Recognition of an abasic site processing protein by a helical minibinder

The surface that the binder covers on this abasic site processing protein, from Actinomycetota, is made mostly of loops. They present exposed aromatic rings and prolines among small polar residues, with lysines around the edge.

Target sequence: MCGRFAATASIDEIATEFALVGVPERELNQSWNVAPTSDIYVIVEQRLEIMKWGLIPTWAKSGFTGANTINARSESVHEKPSFKSAFRARRCLIPATGYFEWATELGEYPSKQPFFIQRNDKKQLAMAGIYENGTAAIITKEAEGFLASIHHRMPLFLPKEDWQRWLDPKINDEVSARDLIRQGLTPESAELKAYPVSNQVNFTQNNDPSLLTKISLGEAQTLL

The starting design, a minibinder of 63 residues, lays two helices across these loops.

Starting sequence: DEIEEDLELLRQMREELEEMYEEIKERADEGGDEELLRFMMRSFVFYYMAFLEHVEEFIEKMQ

Backbone model:
């Protein structure tokens, strides 16, 4: 599950990189430790919006926090009651400096070791997402490549040439929407790298650039 | 037809609840992000209550 990321880019940086024509009236505080239920930037069509991370379905009662709906599995997003309506017609991209994942079954790694994953060129990640009434979820897939040795899930990264179709609200039937996610980028094609970071990221109140500093695990690096 | 659609929705919600439970259990066993786990547990309770409301609505239709 992808439950933490860094969002350190300004509105202007995001708008430039994604060629956006609209931006929100307010700017979010820079964060190296974005957690569920936080406000996040979301790309809808050709504009940048602010939404809450954790999709709240239209049928949900008051008090629903969205913490279990921060991710939607690409394998089932088209049929799940929480996601299927948004998936058909309300798709988005979620920009991130990079994301965090806790290693779960890596032999010599300390249990629960957080890793930071970002592009080699340090440009923004574009995570596929869905939204409903100002709330959003990140689409995930089965991890592959080197990310599978960290955790069994990863964000869905679509090829850049597919972004316009992905964001097109006129594509709003189930069959056409499902076709949009038949192929995702591998970690290698998305030019990703991963490195271990301090467990200080575990505490959501911590928010400073040192959370992205690579640490040494000594001899525990044999599987990566 | 309406009965079958209602039953299919209830089945899908039950399956989603089971997946949420398994994810909560996995996160609890792994540790690491305790605040996320607490939020996931609260959200599960609210989804469960929404499911029960749909069950009650279905029972009322059958009367």
């Amino acid at each position: 599950m992808c439950g933490r990321f860094a969002a350190t880019a300004s509105i202007d940086e995001i708008a430039t990189e994604f060629a956006l024509v609209g931006v929100p009236e307010r700017e979010l505080n820079q964060s190296w430790n974005v957690a569920p239920t936080s406000d996040i930037y979301v790309i809808v069509e050709q504009r940048l919006e602010i939404m809450k991370w954790g999709l709240i379905p239209t049928w949900a009662k008051s008090g629903f926090t969205g913490a279990n709906t921060i991710n939607a599995r690409s394998e089932s997003v088209h049929e799940k009651p929480s996601f299927k309506s948004a998936f058909r017609a309300r798709r988005c991209l979620i920009p991130a400096t990079g994301y965090f994942e806790w290693a779960t079954e890596l032999g010599e790694y300390p249990s629960k070791q957080p890793f930071f994953i970002q592009r080699n060129d340090k440009k923004q990640l574009a995570m596929a997402g869905i939204y409903e009434n100002g709330t959003a979820a990140i689409i995930t897939k089965e991890a592959e490549g080197f990310l599978a040795s960290i955790h069994h899930r990863m964000p869905l990264f679509l090829p850049k040439e597919d972004w316009q179709r992905w964001l097109d609200p006129k594509i709003n039937d189930e069959v056409s929407a499902r076709d949009l996610i038949r192929q995702g980028l591998t970690p290698e094609s998305a030019e990703l790298k991963a490195y271990p970071v301090s467990n200080q990221v575990n505490f959501t109140q911590n928010n400073d650039p040192s959370l992205l500093t690579k640490i040494s695990l000594g001899e525990a690096q044999t599987l990566l | 037809d309406e009965i079958e659609e209602d039953l299919e929705l209830l089945r899908q919600m039950r399956e989603e609840l089971e997946e949420m439970y398994e994810e909560i259990k996995e996160r609890a066993d792994e540790g690491g992000d305790e605040e996320l786990l607490r939020f996931m547990m609260r959200s599960f309770v609210f989804y469960y209550m929404a499911f029960l409301e749909h069950v009650e609505e279905f029972i009322e239709k059958m009367q």

On the first helix, L9, Q12 and M13 gather around the target's P81, E16 hydrogen-bonds to its S82, and E19 pairs with its K80. On the second, F46, Y47 and A50 cover the patch formed by the target's W59 and F64, while F39, M40 and S43 lie along its A67 and N68. All structures and binding effects described here are computed estimates that would need experimental confirmation.

The first candidate, with G31W, D33W and Y47P, is a weaker predicted binder than the starting design, which remains the running best. It cannot be placed reliably on the target. Beforehand, G31 and D33 sit in the loop between the helices, with D33 paired to the target's R4, and Y47 rests against the target's W59 and F64. Proline removes that ring and probably disrupts the helix, although the tryptophans may share the blame.

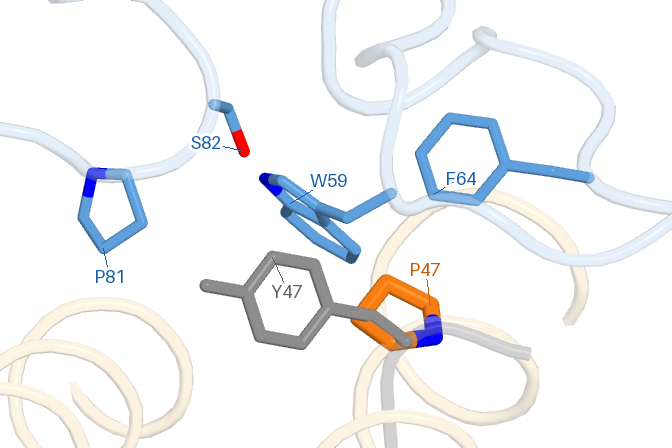
Y47P overlaid on the earlier pose near the target's W59, F64, P81 and S82, with the old side chain gray, the new one orange and target residues blue. Throughout, dashed lines are the polar contacts of just the one model drawn; the text follows the consensus of the predictions, so the two can differ.

L9Q has no real effect on predicted binding and is not kept. Leucine lies against the target's P81, whereas glutamine only grazes P81 and W59. Small gains elsewhere, such as binder L36 meeting the target's M1, may offset the looser fit.

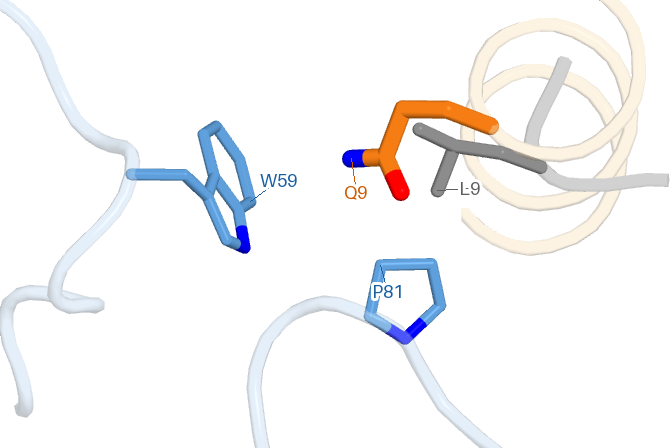
L9Q beside the target's W59 and P81.

E15D is computed to be affinity-neutral and is set aside. Both acids make only glancing contact with the target's K80, so shortening this first-helix side chain gives up little.

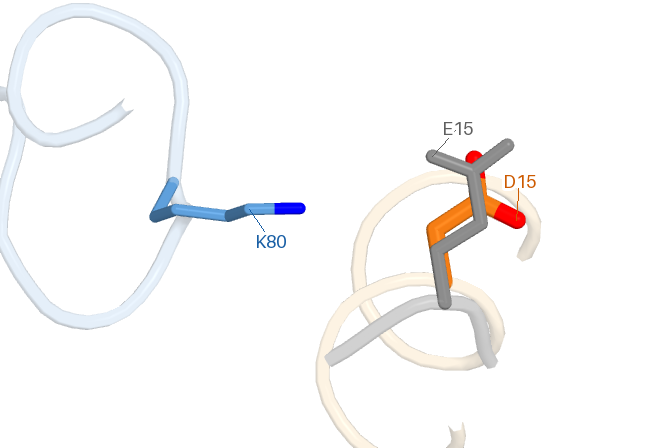
E15D and the target's K80.

Against the target, the variant with L9K and E19D performs on par with the running best in the model. Lysine abandons the contact with the target's P81, and the shorter acid at 19 exchanges a salt bridge to the target's K80 for one to its R73. A second basic partner within reach may cushion the change. Neither mutation is retained.

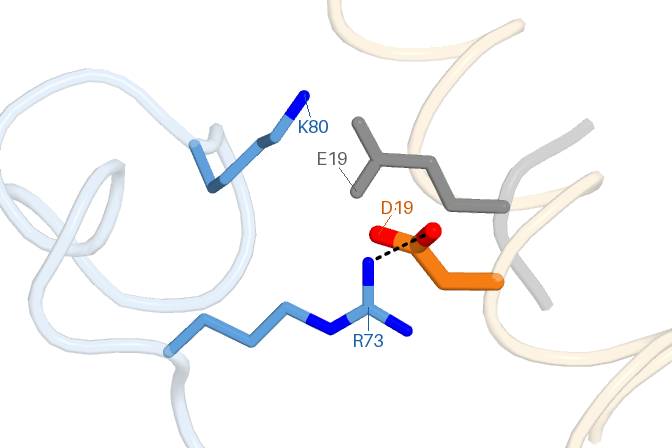
E19D with the target's R73 and K80.

The mutant combining E19L, E26S and E30K looks like a wash in the prediction and is dropped. Along the first helix, L19 and S26 find no lasting partner, and K30 loses the backbone hydrogen bond that E30 makes to the target's K112. The binder settles in a different position, where E15 takes over the salt bridge to the target's K80, which may explain why E19 can be spared.

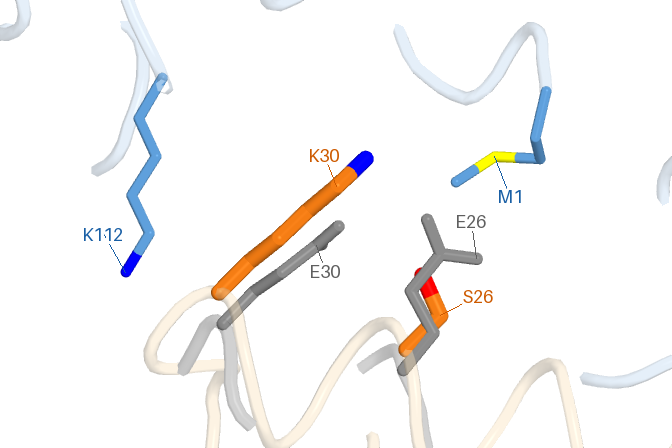
E30K and E26S near the target's M1 and K112, with the old binder overlaid on the new pose.

A binder carrying M13K, E16K and E53Q is predicted to be weaker than the running best, and no dependable binding arrangement emerges. M13 had spanned the target's W59 and P81, E16 had hydrogen-bonded to the side chain and backbone of its S82, and E53 had just reached its K61. Putting positive charge into a nonpolar contact and removing a hydrogen-bond acceptor are both plausible costs, but this candidate cannot separate them.

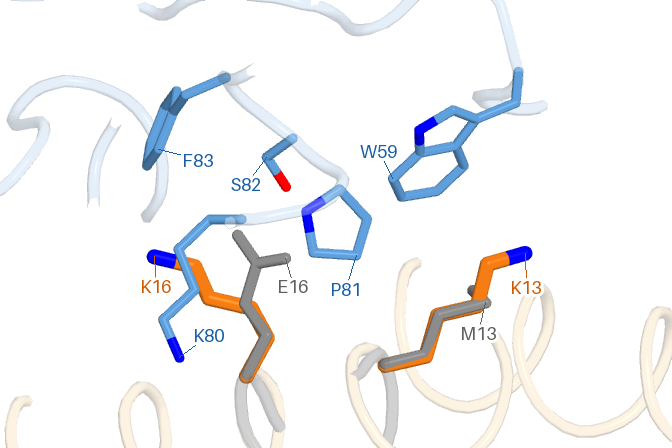
E16K and M13K overlaid on the earlier pose, near the target's W59, K80, P81, S82 and F83.

F44Y improves predicted binding and gives a new running best. Either ring, on the second helix, only brushes the target's N68, so direct contact does not explain the gain. Its neighbors change instead: F39 and S43 form hydrogen bonds with the target's T65, and R42 leans against it, while R27, E30 and E35 give up contacts near the binder's loop. The added hydroxyl may favor a subtly different seating of the helix.

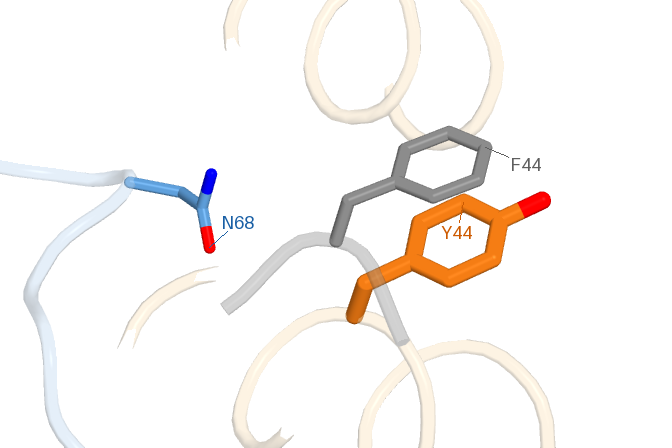
F44Y beside the target's N68.

The pair E15R and E30G is affinity-neutral by calculation and is not adopted. In the running best E15 forms a salt bridge with the target's K80, which arginine cannot replace, while position 30 only skims the target's K112 with or without a side chain. This exposed salt bridge appears to be expendable.

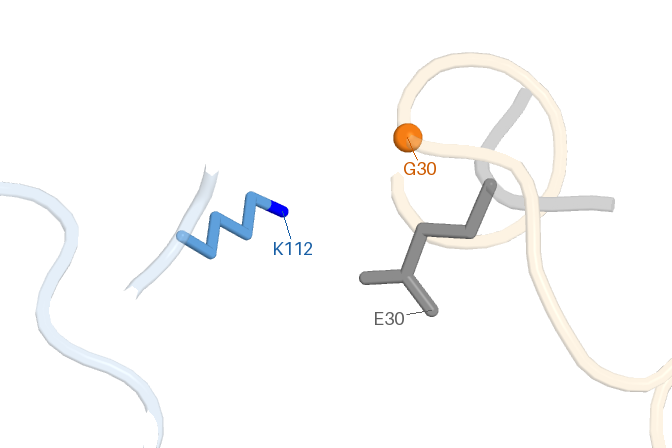
E30G near the target's K112.

The S43G variant is modelled to perform worse than the running best and is discarded. From the middle of the second helix, serine touches the target's F64 and hydrogen-bonds to its T65 and G66. Glycine keeps only faint contact with this loop, the binder moves, and Q12 and M13 slip off the target's P81. In this sequence, the serine seems to help hold the binder in register.

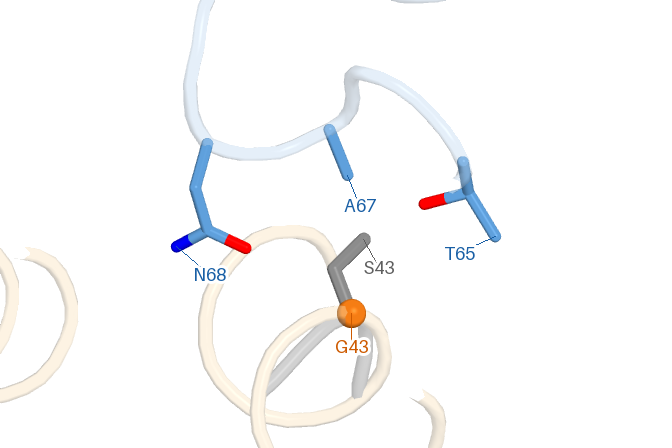
S43G near the target's T65, A67 and N68, with the old binder overlaid on the new pose.

Together, D33H and R42S look like an even trade in the model, and the running best stands. The loop position goes from marginal contact with the target's T204 to nothing persistent. On the second helix, arginine's contact with the target's T65 gives way to a serine hydrogen bond with the backbone of its G63, perhaps a fair substitute.

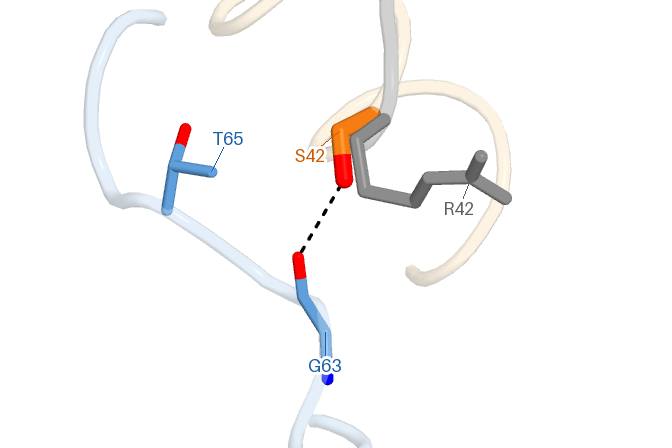
R42S with the target's G63 and T65.

The binder with E53D is a stronger predicted hit and becomes the running best. Both acids, late in the second helix, form a salt bridge with the target's K61, but with aspartate the binder's M13 also regains contact with the target's W59. The shorter, less flexible side chain may keep the charge pair while letting the helices sit more snugly.

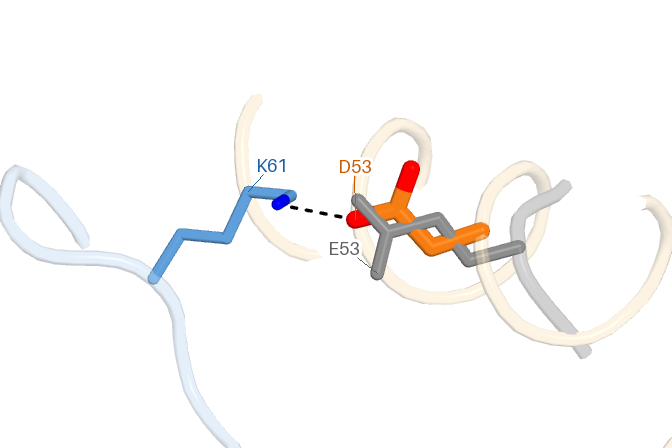
E53D and the target's K61.

F46Y leaves predicted binding essentially unchanged and is not taken up. Tyrosine covers the target's K61, G63 and F64 just as phenylalanine does, suggesting that the ring does the work here.

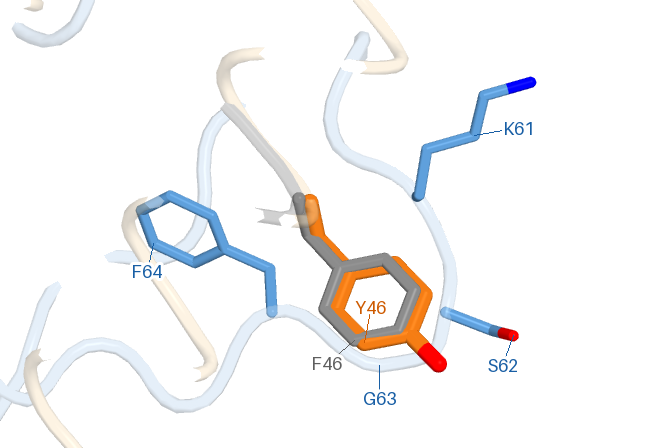
F46Y against the target's K61, S62, G63 and F64.

M20F is computed to reduce affinity and is set aside. Methionine reaches from the first helix to the target's N68, and phenylalanine extends this to T69. However, Q12 loses its hydrogen bond to the target's K84, M40 draws away from the target's N68, and R42 from its T65. With these neighbors, the rigid ring seems to be accommodated at the expense of other contacts.

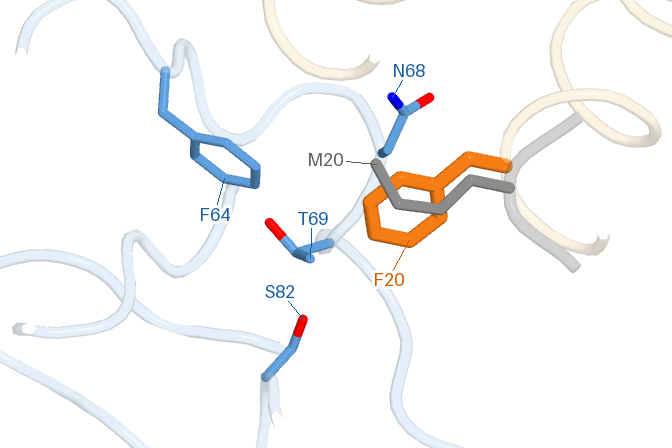
M20F among the target's F64, N68, T69 and S82.

The variant with Q12L, M20F and F46Y outperforms the running best in the prediction, and all three mutations are carried forward. L12 gives up glutamine's hydrogen bond to the target's K84 but offers a wholly nonpolar side chain to its P81. F20 now reaches the target's F64 as well as N68 and T69, and Y46 keeps the contacts of F46. Since neither aromatic mutation helps alone, the gain probably comes from L12 or from the combination. Q12L is not tested by itself.

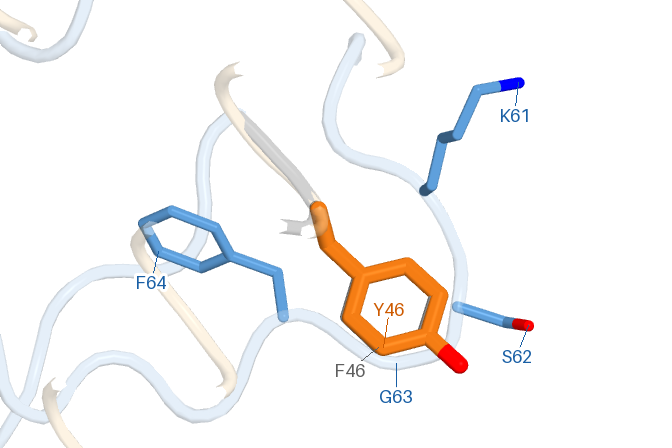
F46Y with the target's K61, S62, G63 and F64.

The F20I mutant looks like a large step backward in predicted binding and is rejected. Isoleucine holds none of the ring's contacts with the target's F64, N68 and T69, and binder F39 and M40 also lose their grip on the target's T65 and A67. New polar contacts from E23 and E26 do not compensate. Methionine and phenylalanine both reach the target from this position, so the shorter, branched isoleucine probably fails to span the gap.

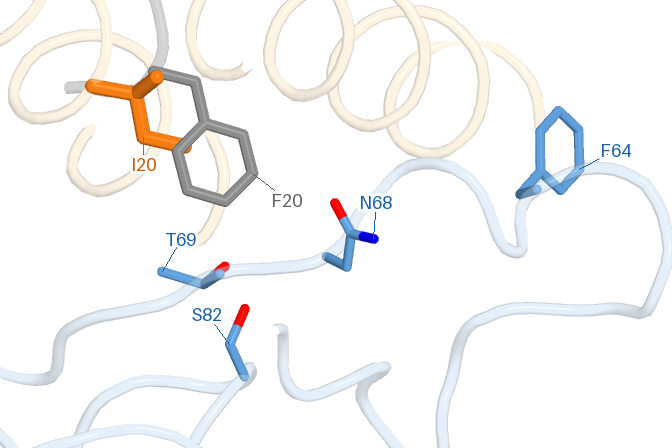
F20I near the target's F64, N68, T69 and S82.

With F39K and S43G, the binder is a stronger predicted hit than the running best and takes its place. K39 preserves phenylalanine's contacts with the target's T65, including the backbone hydrogen bond, and also lies along the target's T37 and hydrogen-bonds to it. G43 again forfeits the serine's hydrogen bonds. Lysine may supply an anchor that makes the serine unnecessary, but the binder has changed elsewhere since S43G was tried alone, so the credit stays with the pair.

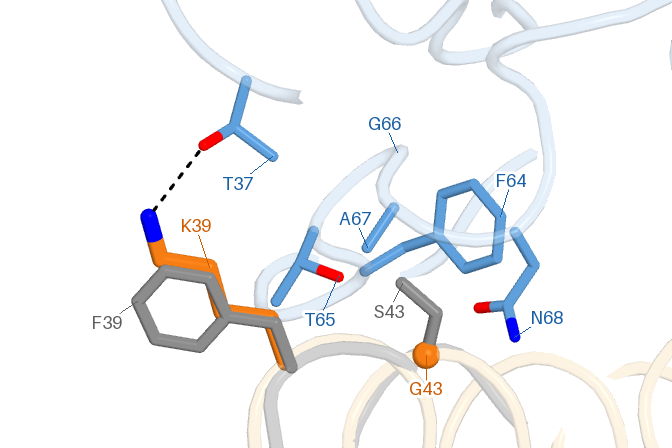
F39K and S43G with the target's T37, F64, T65, G66, A67 and N68.

The combination of L9D, E30M and A50D weakens predicted binding and is not kept. D9 leaves the target's P81, and M30 turns from the target's K112 to its W102. D50 stays against the target's W59 and adds a salt bridge and a backbone hydrogen bond with its K61. Positions 9 and 30 have tolerated other changes, so the cost of stripping water from an acid beside tryptophan is a reasonable suspect, though an unproven one.

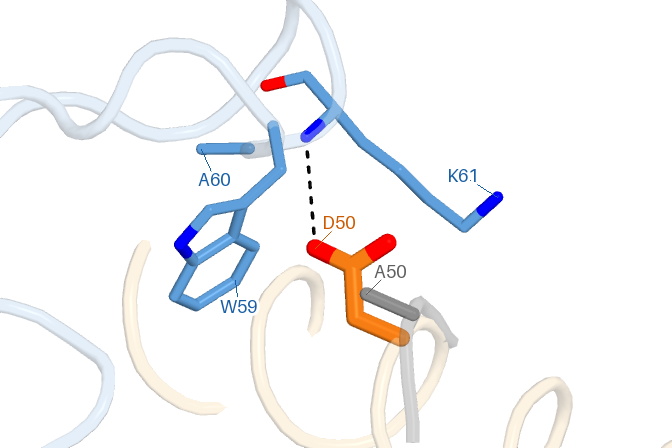
A50D beside the target's W59, A60 and K61.

The best design overall carries Q12L, M20F, F39K, S43G, F44Y, F46Y and E53D. It is predicted to bind far better than the starting design, and its interface is modelled with confidence.

Final sequence: DEIEEDLELLRLMREELEEFYEEIKERADEGGDEELLRKMMRGYVYYYMAFLDHVEEFIEKMQ

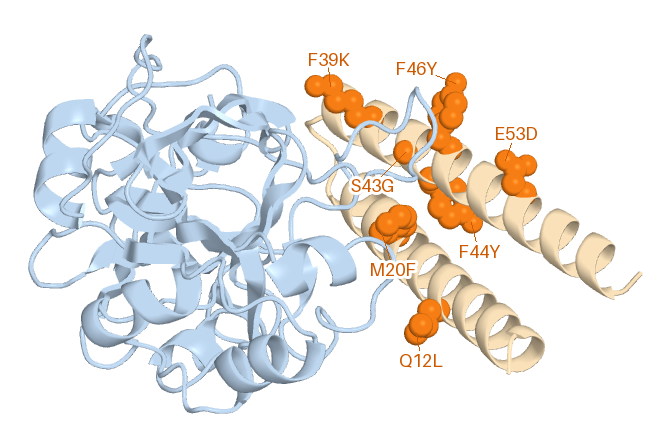
The final complex, with the target pale blue, the binder pale orange and the side chains that differ from the start as orange spheres.

The predictions favor a binder that gives this target a nonpolar center with a few well-placed polar partners. Binder L12 and M13 cover the target's P81, and M13, Y47 and a small residue at 50 meet its W59. Position 46 takes either phenylalanine or tyrosine against the target's G63 and F64. Position 20 needs reach toward the target's N68 and T69, with phenylalanine favored in the company of L12 and Y46. The polar anchors are E16 at the target's S82, a short acid at 53 for its K61, and lysine at 39 for its T37 and T65, while tyrosine at 44 appears to help indirectly.

Binder positions 9, 15, 19 and 30 are comparatively forgiving. The predictions argue against isoleucine at 20 and against removing the serine at 43 on its own. Less certainly, because each comes in a group of mutations, they disfavor proline at 47, lysines at 13 and 16, and aspartate at 50.